User: The target is translation initiation factor 2 subunit beta, from the DPANN group.

Target sequence: MDEYEKFLKRAQDKLPKDRLNKDRFVMPKLSSFIEGNKTVIKNIDDIAKTIRRDANHLIKFMAAELASQGVRSGMIITFIGKFPNSLANKKLEKYVVMFVLCPTCKKPDTTIIKIGRISFIKCEACGAKNPIV

Starting nanobody, numbered sequentially along the chain: QVKLQESGGGLVQPGESLTLSCAVSVRLSSIILAGWYRQAPGKQREMVASILSDGSATYLDSVKGRFTVSRDNTKNTVKLQMNSLKPEDTAIYYCNAIEFREGYRYNYWGQGTQVTVSS

This is the structural model for those sequences.
Amino acid sequence: MDEYEKFLKRAQDKLPKDRLNKDRFVMPKLSSFIEGNKTVIKNIDDIAKTIRRDANHLIKFMAAELASQGVRSGMIITFIGKFPNSLANKKLEKYVVMFVLCPTCKKPDTTIIKIGRISFIKCEACGAKNPIV
Amino acid sequence: QVKLQESGGGLVQPGESLTLSCAVSVRLSSIILAGWYRQAPGKQREMVASILSDGSATYLDSVKGRFTVSRDNTKNTVKLQMNSLKPEDTAIYYCNAIEFREGYRYNYWGQGTQVTVSS
């Protein structure tokens, strides 16, 4: 009912800020297609730039998650195996959650820094530094 | 739209077990990451366990081997099995869930449930 929906919206608006955070975030999406027994991704570099991550790190992650090997040719990355676009995008979502979202505050405004030999996720929103395992 | 409701907290003796449950009011399949945080008096909230939609779990080092996080998409619940409880595990435990939907990131928190392990 419309009144029920209005009531829920008011209740949600009155919740303490620490119980619900809603921020703009567009999950990046892979542009991929299957060619023979291979999967071709054309926009891996654009995605890496958008999330401010090293493309090779993302490619190595994708290769491990797909149990495959990635071969770069220019801007195109080809994985051995037939992987639907939806599967590839679920693996990308996992990457964002694991390496882009701040483990402390869950905001995506993060970068990678190195202190010695250890890499950290540095959050620009809350200032936390979290080691990458 | 998503509400998180924790249950299963209480007072226990060291070495005992508790199971925390978090009921998710809607579409658990849309929750990419769920988990448990805890906060003891005077301390910062810390991640205890998290679980991805594919079942991959991550744990705080001090609870590894003692705690297990799981999700049940049929019952729309996220559980934390806590074994071999220690006084240092005493805290308010909060359920957390992350959803990506329609150009937004939604970060939901429950109200918390108290776990007390007597010293």

Reply: All structures and outcomes here are computed predictions, not laboratory measurements.

User: What do Y106→F and Y108→K do in the nanobody's CDR3?

Reply: The pair scores below the starting design, which remains the reference. F106 still rests against target K22, and K108 against target L20. Lysine may be a poorer partner for leucine than an aromatic ring is, but neither mutation is tested alone.

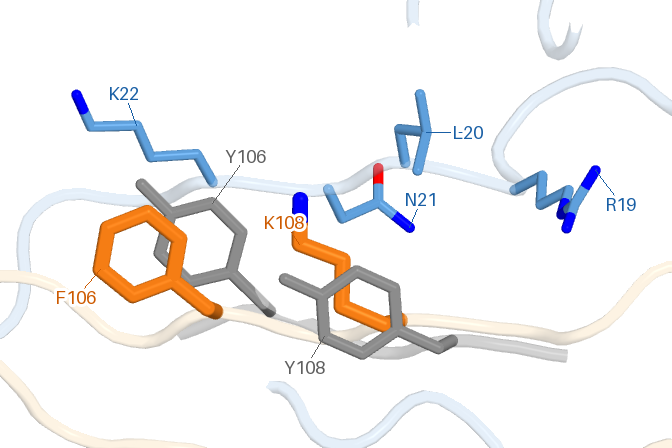
Y106→F and Y108→K beside target R19, L20, N21 and K22, with old side chains gray, new ones orange and target residues blue. These views use one predicted model apiece and draw its polar contacts as dashes; only those that persist from model to model count as bonds in the text.

User: What about L33→V in CDR1?

Reply: It is predicted to be harmless, with no gain, so the reference stands. The shorter valine keeps the hydrophobic contact with target V97, although binder R105 and N107 no longer pack against target K106.

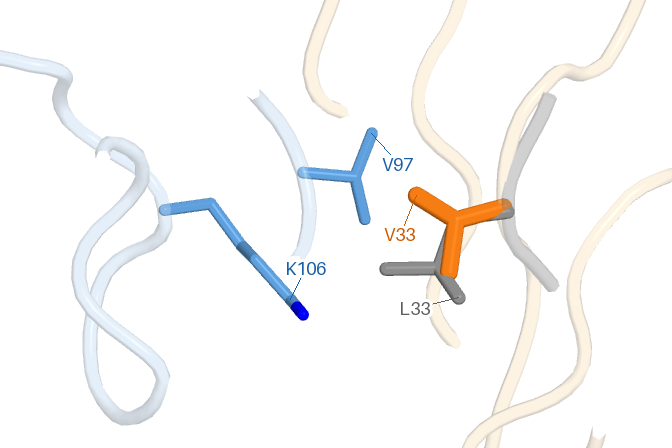
L33→V with target V97 and K106.

User: And N107→S in CDR3?

Reply: This scores level with the reference and is not kept. Serine gives up packing against target N21 and K106 but retains the backbone hydrogen bond to N21, suggesting that the main chain matters more here.

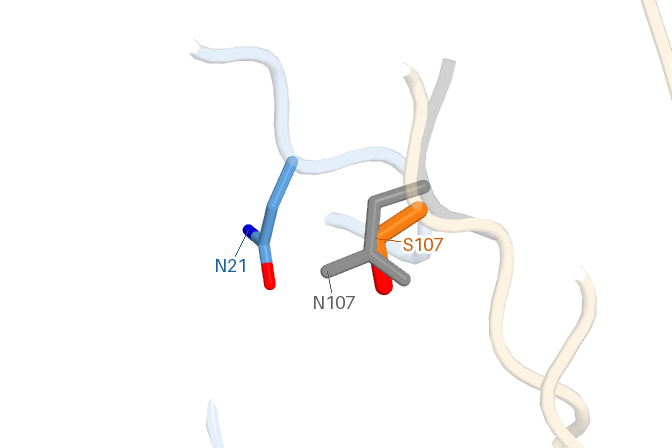
N107→S near target N21, with the old binder laid onto the new pose.

User: What happens with L33→Y and G103→T together?

Reply: The design is more likely to bind, by the model, and becomes the reference. Y33 keeps the contact with target V97 and also reaches K106, adding packing and a hydrogen bond. In CDR3, T103 preserves the backbone bond to target F25, while its side chain meets V26. Either mutation could account for the gain.

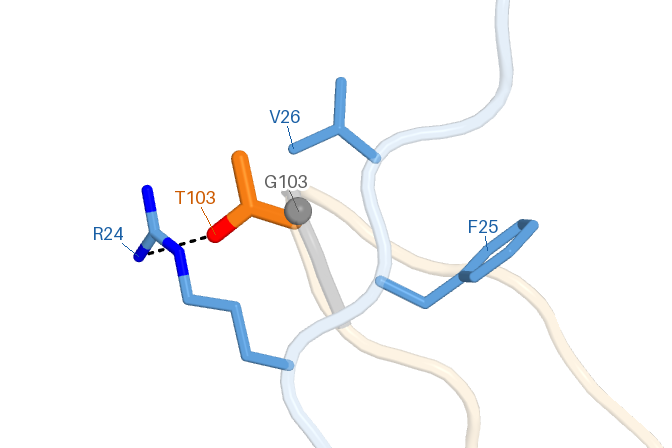
G103→T with target R24, F25 and V26.

User: How does Y33→S fare from there?

Reply: It is expected to be a weaker binder, so Y33 stays. Serine only grazes target V97 and loses both interactions with K106. Position 33 probably needs enough bulk to cover the valine.

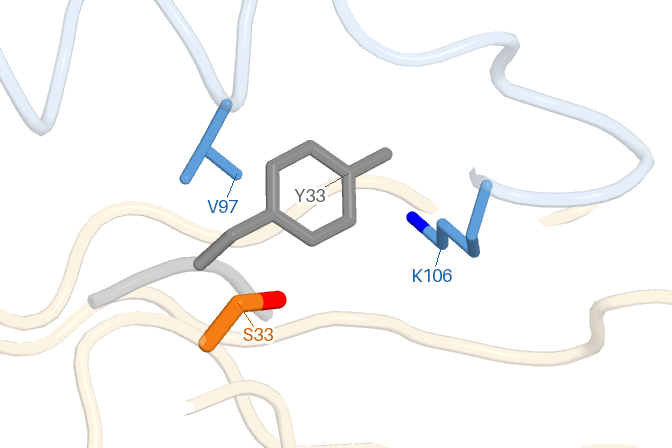
Y33→S with target V97 and K106.

User: What comes of T103→V with Y104→H in CDR3?

Reply: Predicted binding is about the same, and neither is adopted. V103 touches target R24 as well as V26, and H104 lies along target K22, D23 and R24 as tyrosine does. Both retain their backbone bonds to F25, which may explain the tolerance.

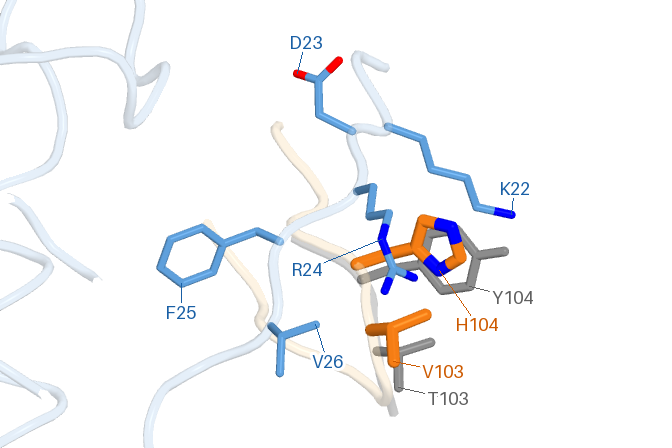
T103→V and Y104→H with target K22, D23, R24, F25 and V26.

User: The next step pairs Y33→F with S56→D in CDR2. How does it compare?

Reply: It scores above the reference, and both mutations carry forward. F33 loses the hydrogen bond to target K106 but still sits against it and V97. D56 replaces serine's hydrogen bond to target K94 with a salt bridge and packing. That charge pairing is a plausible benefit, though this step cannot separate the two mutations.

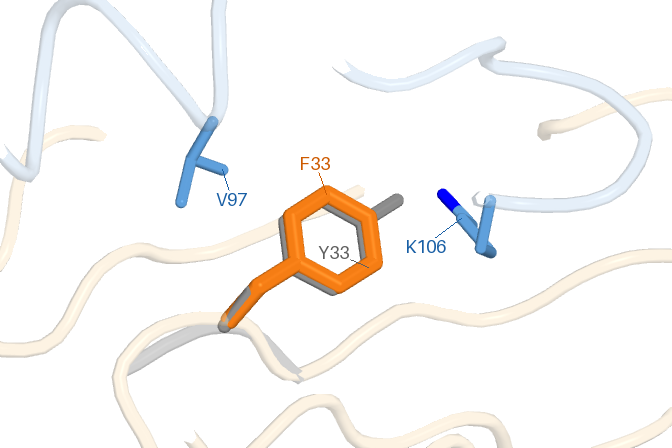
Y33→F near target V97 and K106, with the old binder laid onto the new pose.

User: What about D56→S with N107→D?

Reply: Together they are predicted to be harmless, leaving the reference unchanged. S56 returns to a hydrogen bond with target K94, while D107 keeps asparagine's contacts and adds a hydrogen bond to target N21. Either the effects offset each other or the D56 salt bridge contributes little.

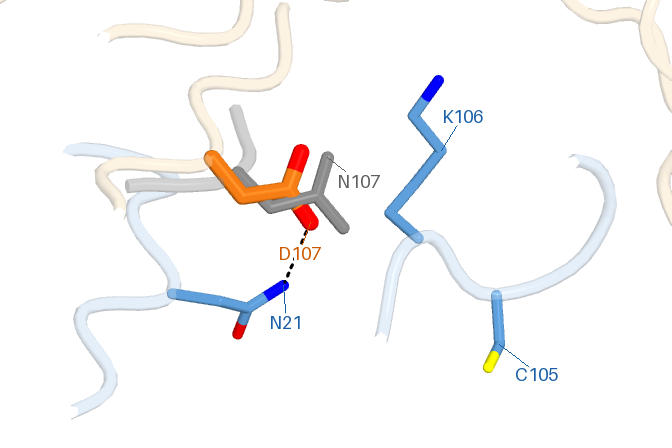
N107→D with target N21, C105 and K106.

User: And F33→L with Y106→D?

Reply: This variant is far less likely to bind, by the model, and is dropped. In the reference, F33 contacts target V97 and K106, and Y106 lies against target L20 and K22. The variant cannot be placed reliably, so its contacts are unknown. Since the starting design accommodates L33, suspicion falls on exchanging the ring at 106 for a small charged group, but that is an inference.

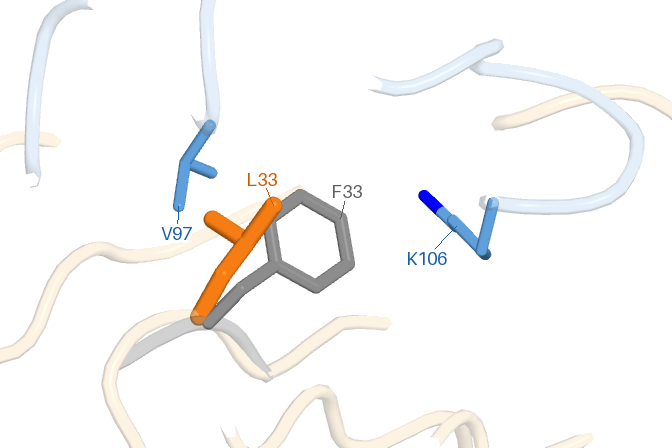
F33→L near target V97 and K106, with the variant laid onto the earlier design's pose.

User: What does L52→F do in CDR2?

Reply: It is predicted to be helpful and gives the new reference. Leucine touches target K94 and M98 in the previous reference, and phenylalanine reaches V97 too, probably covering this helical patch more fully. Binder I32 gains contacts with target E93 and K94, and binder D54 a salt bridge to K91. In exchange, binder F33 and Y37 stop packing against target K106, and Y37 loses its hydrogen bond to the target's P103 backbone.

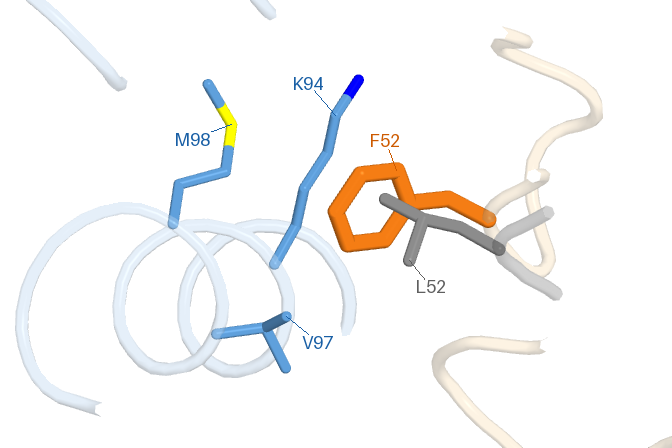
L52→F with target K94, V97 and M98.

User: How about F33→Y together with R105→K in CDR3?

Reply: The pair scores about even with the reference and is not retained. Y33 meets target V97 just as phenylalanine does. K105 preserves the salt bridge and backbone bond to target D23 and adds contact with F25, but loses the hydrogen bond to the N21 backbone.

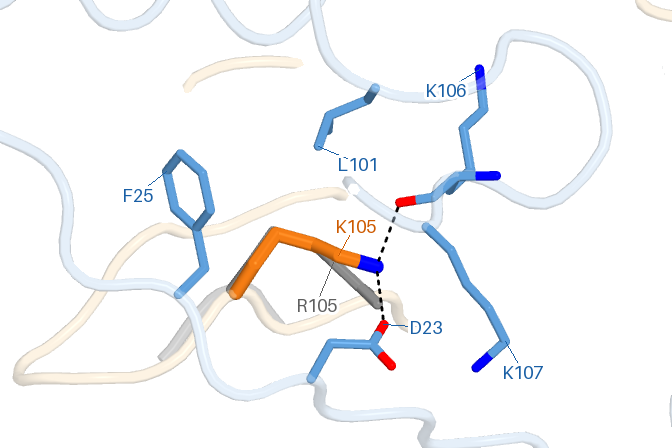
R105→K near target D23, F25, L101, K106 and K107, with the old binder laid onto the new pose.

User: And R105→K alone?

Reply: Expected binding is again unchanged, so R105 stays. Both side chains pair with target D23, lean on L101 and hydrogen-bond to the K106 backbone. Lysine also avoids arginine's close approach to the positive target K107, with no evident net benefit. Either long, positive side chain seems to suit this site.

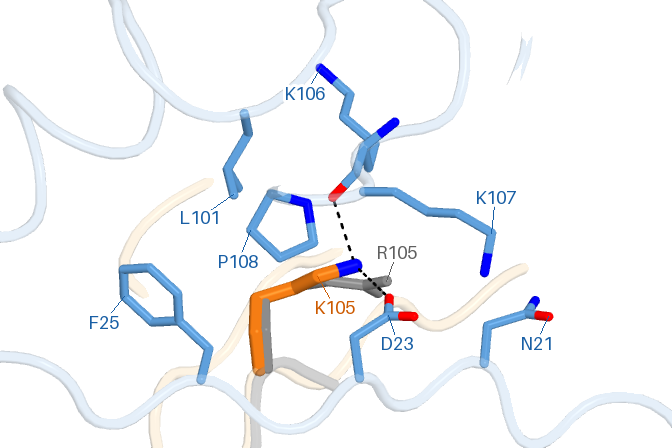
R105→K with target N21, D23, F25, L101, K106, K107 and P108.

User: What if T103→G accompanies R105→K?

Reply: The design is about as likely to bind, by the model, and the reference holds. The pose shifts: G103 loses the contact with target V26 and bonds to the backbone of M27 instead of F25, while K105 still pairs with D23. Binder Y37 regains target P103 and K106 as binder I32 loses K94 and V97, so gains may balance losses.

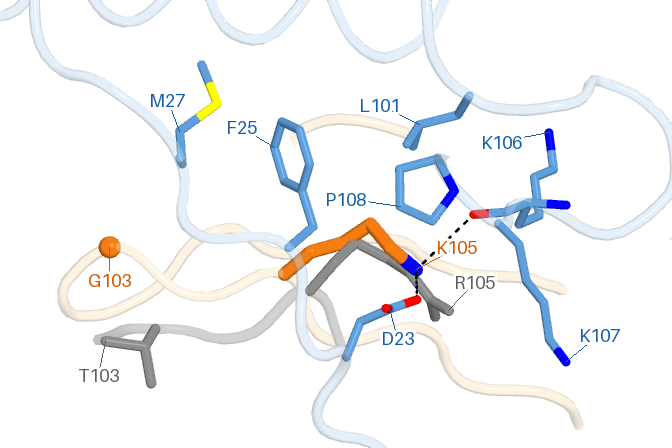
R105→K and T103→G with target D23, F25, M27, L101, K106, K107 and P108.

User: What is the effect of F52→E?

Reply: It is expected to be a far weaker binder, so F52 remains. Phenylalanine covers target K94, V97 and M98, whereas the glutamate variant has no dependable predicted placement. Although glutamate could in principle pair with K94, losing the ring and putting a charge beside two hydrophobic residues probably costs much more.

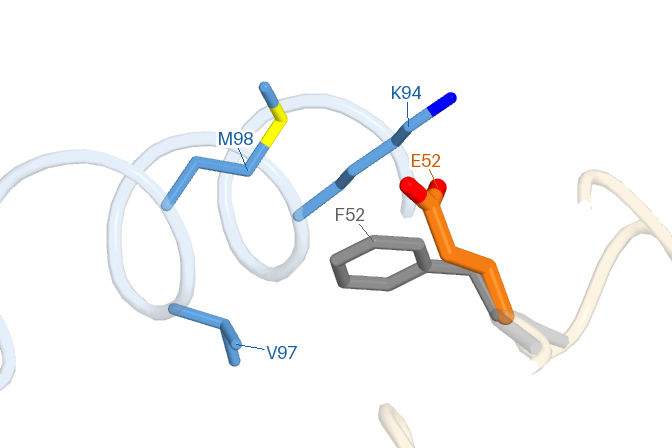
F52→E near target K94, V97 and M98, with the variant laid onto the earlier design's pose.

User: How does N107→D do by itself?

Reply: It is predicted to be harmless but is not carried forward. This time D107 loses the backbone bond and packing with target N21 and only brushes C105 and K106. The pose moves, bringing binder F33 and Y37 against target K106 and switching the backbone partner of T103 from target F25 to M27. Even the main-chain bond at 107 appears dispensable.

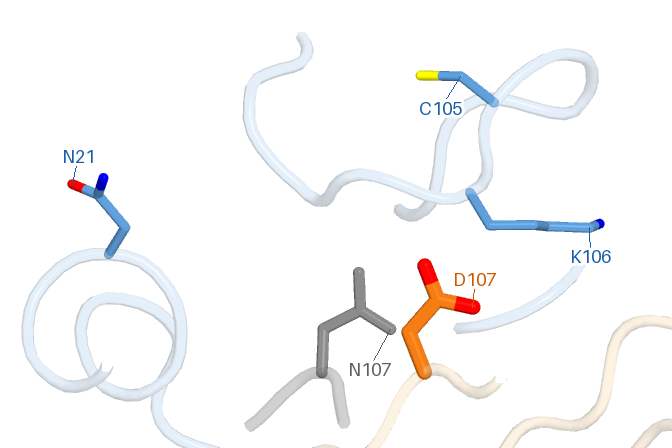
N107→D with target N21, C105 and K106.

User: And F33→Y combined with N107→D?

Reply: This scores on a par with the reference, which stays in place. Y33 keeps the contact with target V97, while D107 again lets go of N21 and only skims C105 and K106. Binder R105 also loses its hydrogen bond to target N21 and its packing against D23. The contacts do not explain why these losses are tolerated.

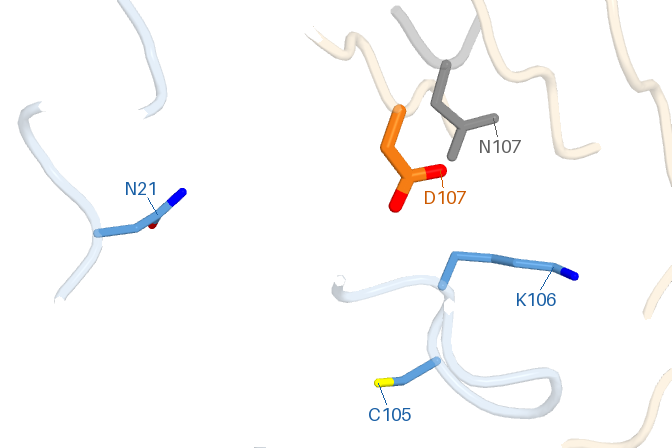
N107→D beside target N21, C105 and K106.

User: Which design is best overall, and what does this target want from a binder?

Reply: The best carries L33→F, L52→F, S56→D and G103→T. It scores far above the start and has a confidently predicted interface.

Its sequence: QVKLQESGGGLVQPGESLTLSCAVSVRLSSIIFAGWYRQAPGKQREMVASIFSDGDATYLDSVKGRFTVSRDNTKNTVKLQMNSLKPEDTAIYYCNAIEFRETYRYNYWGQGTQVTVSS

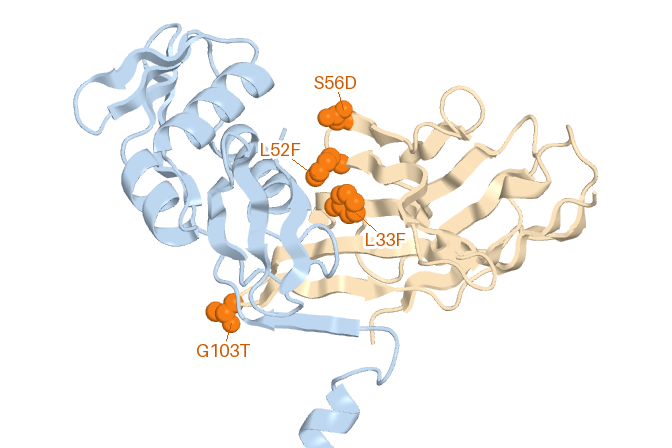
The whole final complex, with the target pale blue, the binder pale orange and side chains that differ from the start as orange spheres.

The predictions favor hydrophobic cover for the target helix around K94, V97 and M98. Phenylalanine at binder position 52 is the only gain traced to a single mutation. Position 33 does comparably with phenylalanine or tyrosine, and binder I32 and F100 also contact V97, though neither is varied. Acidic binder residues sit alongside, D54 pairing with target K91 and K94 and D56 with K94, but the individual value of those bridges is unresolved.

The predictions also favor CDR3 running along target R19 to V26, held by backbone bonds from binder positions 103 to 105, 107 and framework W109. Arginine or lysine at 105 suits target D23, and the tyrosines at 106 and 108 are best retained against target L20 and K22. Positions 103, 104 and 107 tolerate the alternatives tried.

The model disfavors glutamate at 52 and serine at 33. Charged replacements for Y106 or Y108 also look risky, although that evidence comes only from paired mutations.